# Fitting a minibinder to an AraC family regulator

The site on this AraC family transcriptional regulator from Haloferax elongans mixes aromatic and aliphatic side chains with many acidic ones. A binder has to cover the greasy surface while accommodating the carboxylates, which are costly to strip of water.

Target sequence: MDREPTTVVGIQTHYEGDDSIFEALWQEFGQRWDEFQSLATGDEAFGVMTDVDLETMEFDYTVGVAVDTPDEVPDELVTVDVPGGSYAVFETTLERFESDHEAVLSEWLPQSGYEHGASPEFELYGPEFESGDPTSAYDYYVPVTPTE

Starting binder: RRKRISEENREKLKEILSRLRDRIRELKEELKENKGGDGDEVRDIAREIIFYTRPIAVVFFYFFFSRRQ

Predicted complex (target, then binder):
């Protein structure tokens, strides 16, 4: 799937081994949803992983919304650019993610004519997502680039 | 208005979170046992830890995100 560039505005945390930071991040995002909705171009929420370091097992994680006018964003919020380009997209759930992600990377990607790209991986939570329902699905985006 | 999480769904989310945390704990112990070992093996364990960390972040979205209707 080809995407136009997306600017995501939100709040960011740094993972370095303590996953309680994700609870605080999403709790704040949920409490501030009306504010983020007022900035957003659509109904989607994003979770974007950047700056992955395999030696330290650290990364940055940003939760936010897509915006058109990043220069009008309050200074305390973070902006993350999700480059335009090609992405493999799969609909998944919490319980299916392990097998679905492995199937994309180990089965689909090697036979697709694509390889894993350098852009961020991200989750996209569309308007049909129902919080509190572990069977609710979200979309996961894996960046890809043609091998040739 | 916010949607309430049913007690059954709350318990399912807690179970998923617990399984993910247990898996990461096992991988971290495996990493310690391989410290100073094969660099490719260490990187593979690190990738797996990152892999299991992503759905932990997602679990909290299921807990805390509510769209207004």
């Amino acid at each position: 799937m080809d995407r136009e560039p997306t600017t995501v505005v939100g709040i960011q945390t740094h993972y370095e081994g303590d996953d309680s930071i994700f609870e605080a991040l999403w709790q704040e995002f949920g409490q501030r949803w009306d504010e983020f909705q007022s900035l957003a171009t659509g109904d989607e929420a994003f979770g974007v992983m950047t700056d992955v370091d395999l030696e330290t097992m650290e990364f940055d994680y940003t939760v936010g919304v897509a915006v058109d006018t990043p220069d009008e964003v309050p200074d305390e919020l973070v902006t993350v650019d999700v480059p335009g380009g090609s992405y493999a997209v799969f609909e998944t759930t919490l319980e299916r993610f392990e097998s679905d992600h492995e199937a994309v990377l180990s089965e689909w990607l090697p036979q697709s004519g694509y390889e894993h790209g350098a852009s961020p991986e991200f989750e996209l939570y569309g308007p049909e997502f129902e919080s509190g329902d572990p069977t609710s699905a979200y979309d996961y985006y894996v960046p890809v680039t043609p091998t040739e | 208005r916010r949607k309430r999480i049913s007690e059954e769904n709350r318990e399912k989310l807690k179970e998923i979170l617990s399984r993910l945390r247990d898996r990461i704990r096992e991988l971290k112990e495996e990493l310690k046992e391989n410290k100073g070992g094969d660099g490719d093996e260490v990187r593979d364990i690190a990738r797996e830890i990152i892999f299991y960390t992503r759905p932990i972040a997602v679990v909290f979205f299921y807990f805390f995100f509510s769209r207004r209707q």

The binder has 69 residues and two helices, and the second makes most of the contacts. All structures and outcomes here are computer predictions, not measurements. Each mutant is built from, and compared with, the best design so far, called the reference.

## 1. Position 2

With R2->P, the binder is predicted to hold the target about as strongly. Neither side chain makes lasting contact from the N-terminal loop. Neighbouring binder K3 loses its salt bridge to target E130 at no apparent cost. The starting design remains the reference.

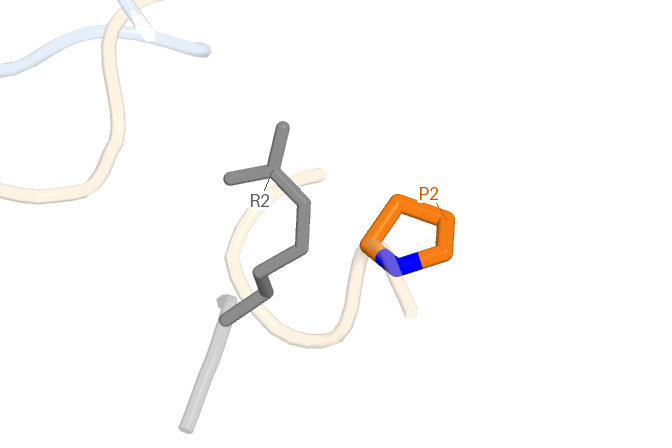
R2->P, with the old binder laid onto the new pose and no target residue near enough to draw; close-ups show old side chains in gray, new ones in orange and target residues in blue. Here and below, any dashes link polar atoms that lie close in one sampled model; the text goes by what most predictions agree on, which may be fewer bonds.

## 2. Positions 12 and 47

K12->L with R47->Y appears inconsequential for predicted binding. In the first helix, leucine meets target P134 as lysine does. In the second, tyrosine keeps arginine's contact with target L54, reaches L105, and hydrogen-bonds to H116 and E121. The extra contacts bring no net gain, and neither substitution is kept.

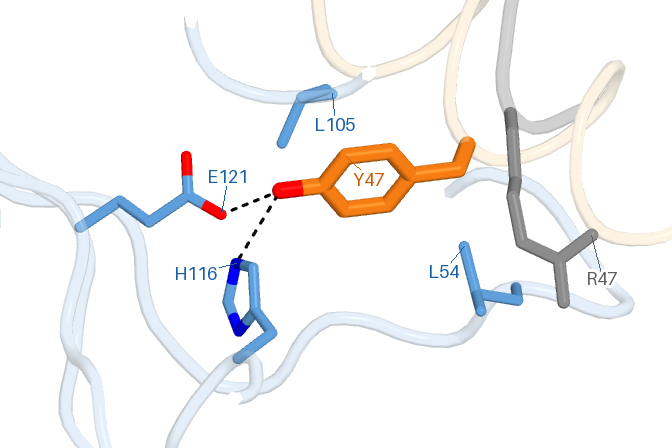
R47->Y with target L54, L105, H116 and E121.

## 3. Position 62

In this binder, Y62->L boosts predicted binding. Near the end of the second helix, tyrosine lies against target L94, Y138 and the loop from F129 to S136, hydrogen-bonding to the S136 backbone. Leucine gives up that bond and touches F129, S131 and D133, while the main-chain bond to target G132 survives. It may settle against the loop more easily, though the contacts alone do not explain the gain. This mutant becomes the reference.

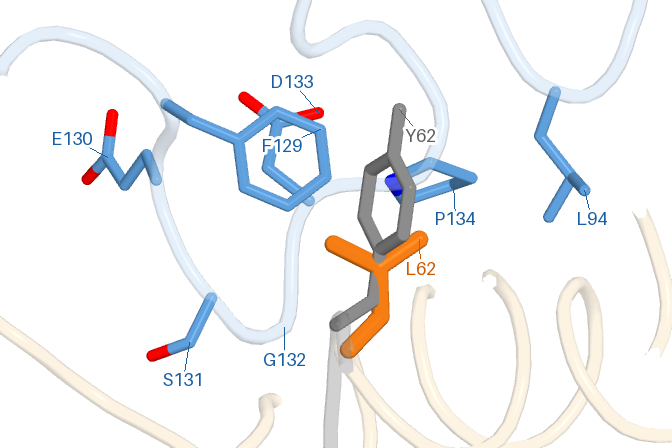
Y62->L with target L94 and the loop from F129 to P134.

## 4. Positions 24, 31, 50 and 54

Given I24->M, L31->H, I50->E and R54->N, the binder is expected to bind far less strongly. It cannot be placed reliably on the target, so only the old contacts offer clues. Binder I24 has no lasting partner, L31 touches target M57, and I50 nestles against M49, M57 and F59. Binder R54 forms a salt bridge with target E123. An acid in the greasy patch around position 50 is a plausible culprit, but no substitution is isolated. All are discarded.

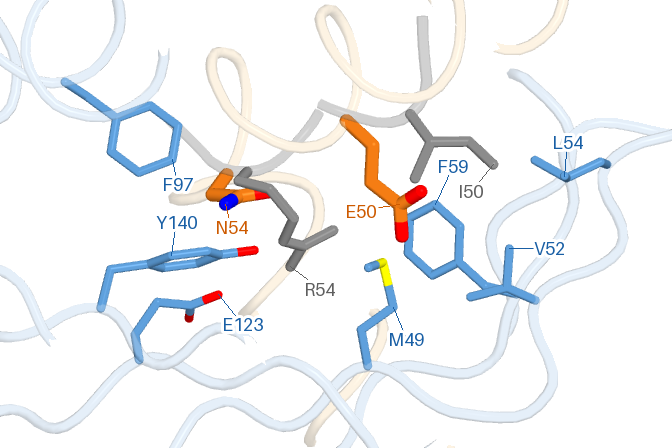
R54->N and I50->E, laid onto the reference pose, with target residues including M49, F59, E123 and Y140.

## 5. Positions 48, 53, 55 and 61

Together, E48->S, T53->I, P55->M and F61->A appear beneficial to predicted binding. All lie in the second helix, where position 48 has no steady partner before or after. Isoleucine adds target F22 to threonine's contacts with Y15 and F59, a suitably nonpolar setting. Methionine touches target F97 as proline does, and restores a backbone NH that may steady the helix. Alanine stays against target W26 and Y125 but no longer reaches F129.

Binder R54 also gains hydrogen bonds to the backbone of target G47 and E121. The credit belongs to the set, which enters the reference.

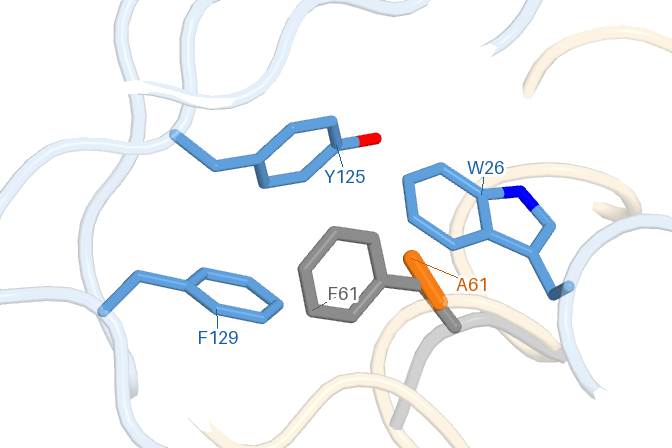
F61->A with target W26, Y125 and F129.

## 6. Position 64

F64->Y leaves modelled binding essentially unaltered. Either ring, at the end of the second helix, rests on target E23, W26 and Q27. The new hydroxyl bonds to E23, perhaps only replacing bonds to water. The reference keeps F64.

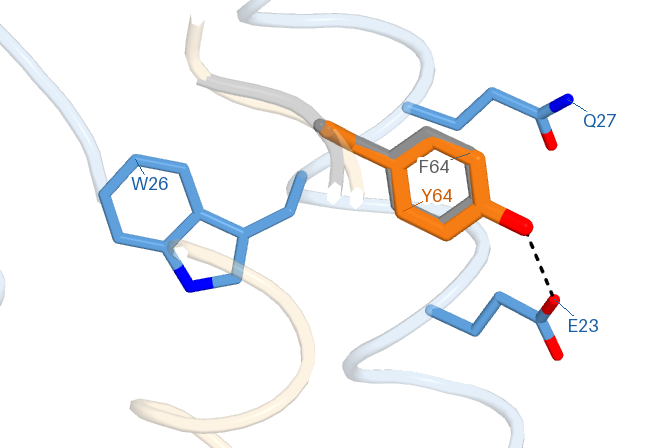
F64->Y with target E23, W26 and Q27.

## 7. Positions 54 and 61

If the binder receives R54->Q and A61->F, it is predicted to bind less strongly. Glutamine hydrogen-bonds to target E123 and Y140, but lacks arginine's salt bridge and its bonds to the G47 and E121 backbone. Phenylalanine regains target F129, while neighbouring binder F60 loses touch with W26. Lost charge pairing or crowding could be responsible, and this mutant alone cannot separate them. Both substitutions are dropped.

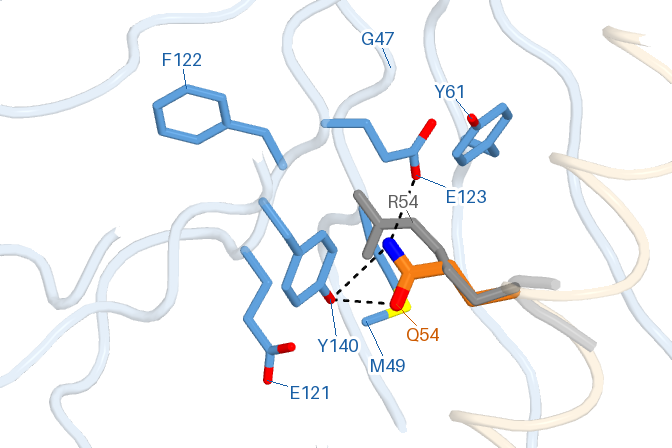
R54->Q with target residues including G47, E121, E123 and Y140.

## 8. Position 46

A46->I appears to make little difference to computed binding. Both residues meet target L54 and M57 from the early part of the second helix, so the added bulk finds no new partner. A46 stays.

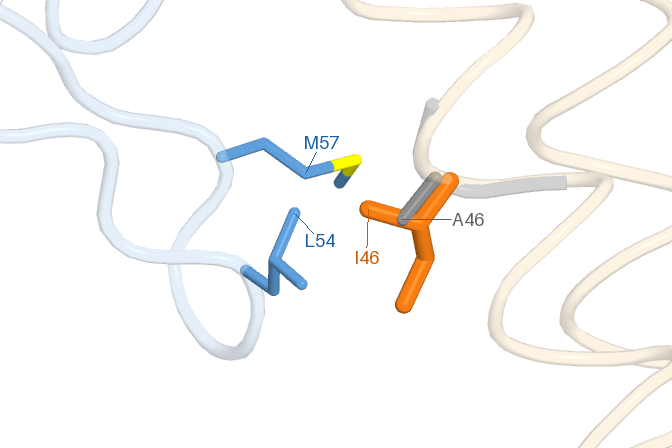
A46->I with target L54 and M57.

## 9. Position 54

On its own, R54->Q leaves predicted binding about level. Glutamine again loses the salt bridge and backbone bonds, but lies against target M49 and Y140 and hydrogen-bonds to E123 and Y140. A neutral donor therefore seems sufficient. The decline in mutant 7 now points to A61->F, alone or in combination with glutamine. The reference retains R54.

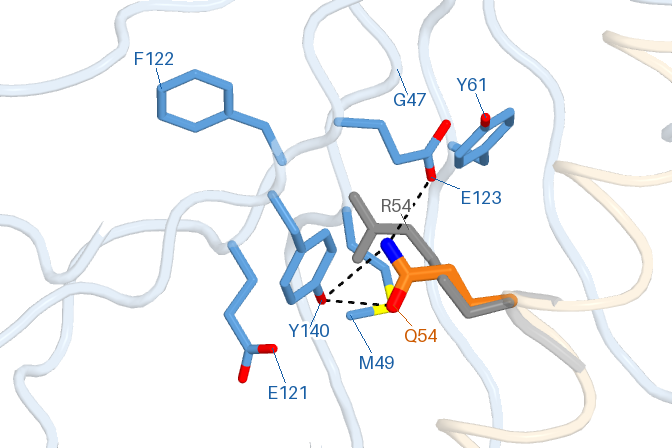
R54->Q with target residues including M49, E123 and Y140.

## 10. Positions 21, 59, 60 and 66

With R21->E, V59->I, F60->Y and S66->A, the binder is expected to hold the target less strongly. In the first helix, a salt bridge to target D19 gives way to neighbouring negative charges. The other contacts change little: position 59 stays on target L94, position 60 on F22, E23 and W26, and position 66 only grazes W33 and S131. Repulsion is a likely contributor, though the hydroxyl at 60 may also cost something. None is carried forward.

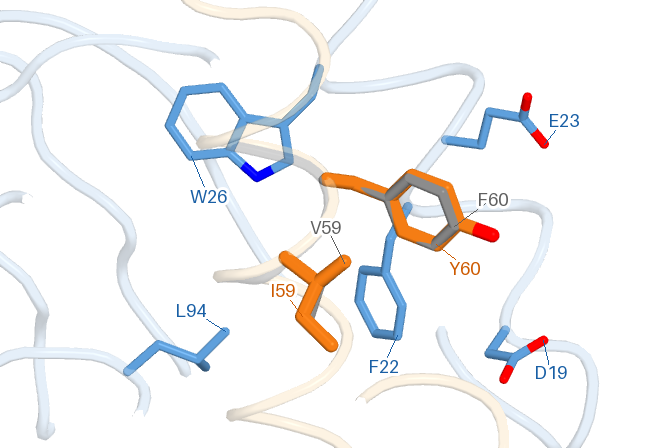
F60->Y and V59->I with target D19, F22, E23, W26 and L94.

## 11. Positions 55, 58, 61 and 62

The set M55->Y, V58->Q, A61->L and L62->M appears neutral for predicted binding. Tyrosine extends from target F97 to E98 and L94, bonding to the L94 backbone. Glutamine trades valine's L94 contact for F97 and hydrogen-bonds to Y138. Leucine and methionine both reach more of the target loop around S131. Meanwhile, binder N9 loses its hydrogen bond to target G132, so gains and losses may cancel. The reference stands.

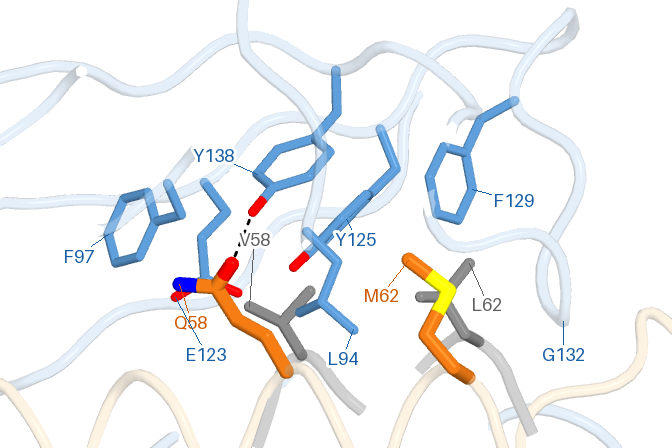
L62->M and V58->Q with target residues including L94, F97, F129, G132 and Y138.

## 12. Positions 55, 60, 62 and 67

Combining M55->Q, F60->M, L62->F and R67->P does not appreciably alter modelled binding. Glutamine keeps target F97 and bonds to Y138, while methionine preserves the contacts of binder F60. Phenylalanine at 62 spreads over the target loop much as the original tyrosine does. In the binder's tail, proline exchanges arginine's polar links around target D43 and G126 for contacts with W33 and F129. Individual effects could offset one another, and the set is not adopted.

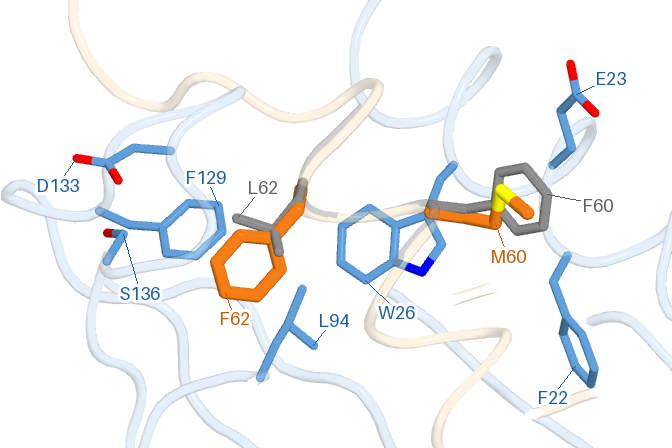
L62->F and F60->M with target residues including F22, W26, L94 and F129.

## 13. Position 60

If edited by F60->R, the binder is predicted to bind less strongly. Arginine meets the same target residues, F22, E23 and W26, and adds a salt bridge to E23. That pairing probably cannot repay the cost of placing a charge where a nonpolar side chain covers the aromatic rings. This reading also fits the methionine tolerated in mutant 12. F60 stays.

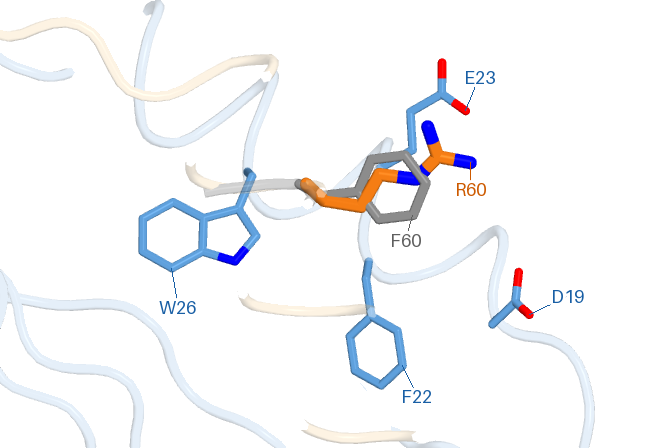
F60->R with target D19, F22, E23 and W26.

## 14. Position 52

Y52->L appears inconsequential for computed binding. Midway along the second helix, tyrosine leans on target E98 and hydrogen-bonds to it, whereas leucine only brushes it. That bond seems dispensable, but without a gain the reference keeps Y52.

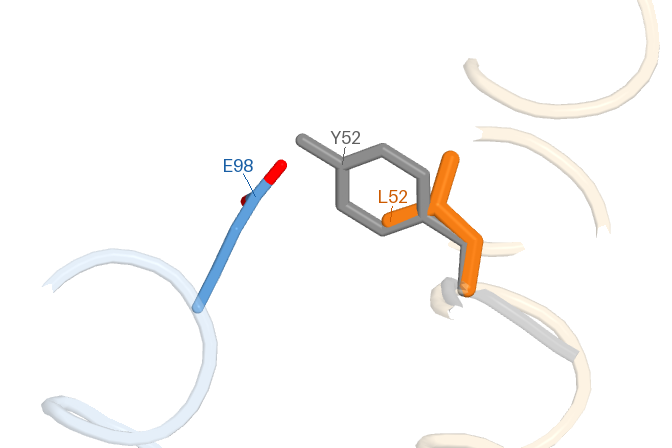
Y52->L with target E98.

## 15. Positions 50, 53, 54 and 58

In this binder, I50->W, I53->W, R54->I and V58->N sharply reduce predicted binding. W50 leaves target M57 and reaches V52 and E121, while W53 loses F22 and hydrogen-bonds to Y15. I54 sits against target E123 with no side-chain donor to offer it. N58 bonds to target Y125 but brings a polar group beside L94. Crowding and an unsatisfied carboxylate are plausible causes, although their shares are unknown. The mutant is set aside.

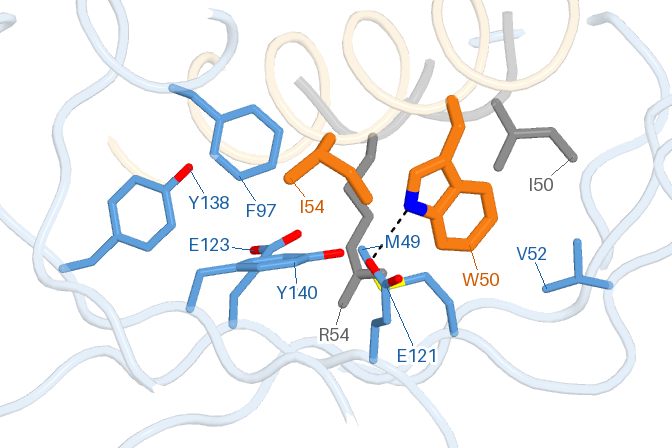
R54->I and I50->W with target residues including M49, V52, E121, E123 and Y140.

## 16. Positions 1 and 67

With R1->S and R67->P, the binder is expected to bind more strongly. Position 1 has no lasting target contact either way. Arginine 67 pairs with target D43 and bonds to the backbone of D43, Y125 and G126. Proline instead rests against W33, P127 and F129, and its backbone accepts a hydrogen bond from W33.

A stiffer tail fitted against these rings could explain the gain. However, proline is never tested alone, and mutant 12 contains it without improving. Both substitutions enter the reference.

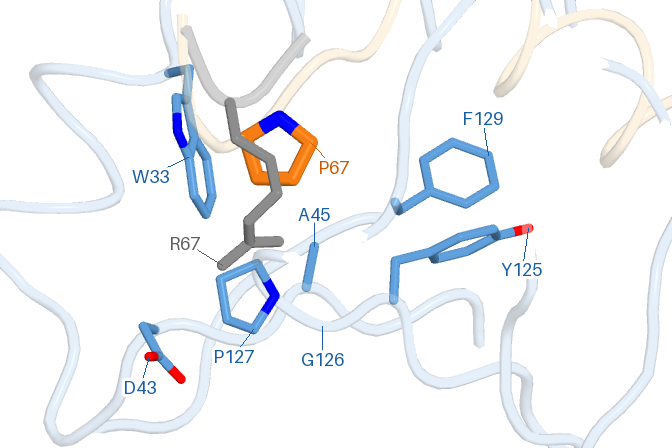
R67->P with target residues including W33, D43, P127 and F129.

## The resulting design

Mutant 16 is the best overall, with a confidently modelled interface and far better predicted binding than the start. It carries R1->S, E48->S, T53->I, P55->M, F61->A, Y62->L and R67->P.

Final binder: SRKRISEENREKLKEILSRLRDRIRELKEELKENKGGDGDEVRDIARSIIFYIRMIAVVFALFFFSPRQ

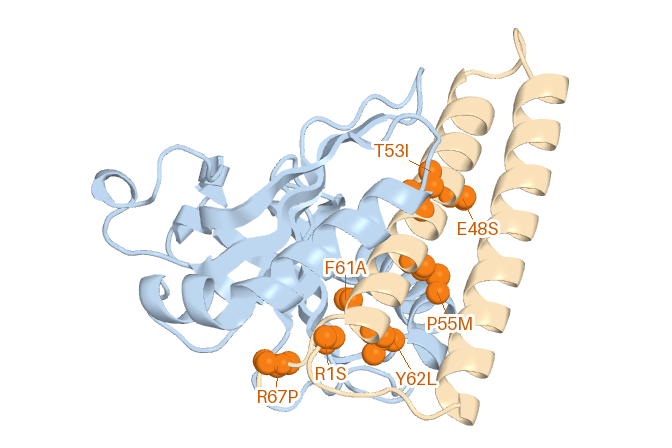
The final complex, with the target in pale blue, the binder in pale orange and side chains that differ from the start as orange spheres.

## What this target wants

The predictions favor a largely nonpolar second helix. Binder I50 and I53 cover the patch formed by target Y15, F22, M49, M57 and F59, while F60 lies against F22 and W26. Position 54 appears to need a hydrogen-bond donor for target E123 and Y140, either arginine or glutamine. Binder F51, A57, V58 and F65 add further contacts in the model, though none is tested individually.

Leucine is favored over tyrosine at binder position 62. Alanine at 61 and proline at 67 belong to favorable combinations, while positions 46, 52 and 64 tolerate the replacements tried.

The clearest thing to avoid is arginine at binder position 60. Combined mutants also caution against acids at 21 or 50, tryptophans at 50 and 53, a nonpolar residue at 54, and phenylalanine at 61. Throughout, the predictions seem to reward side chains that match their surroundings more than they reward added contacts.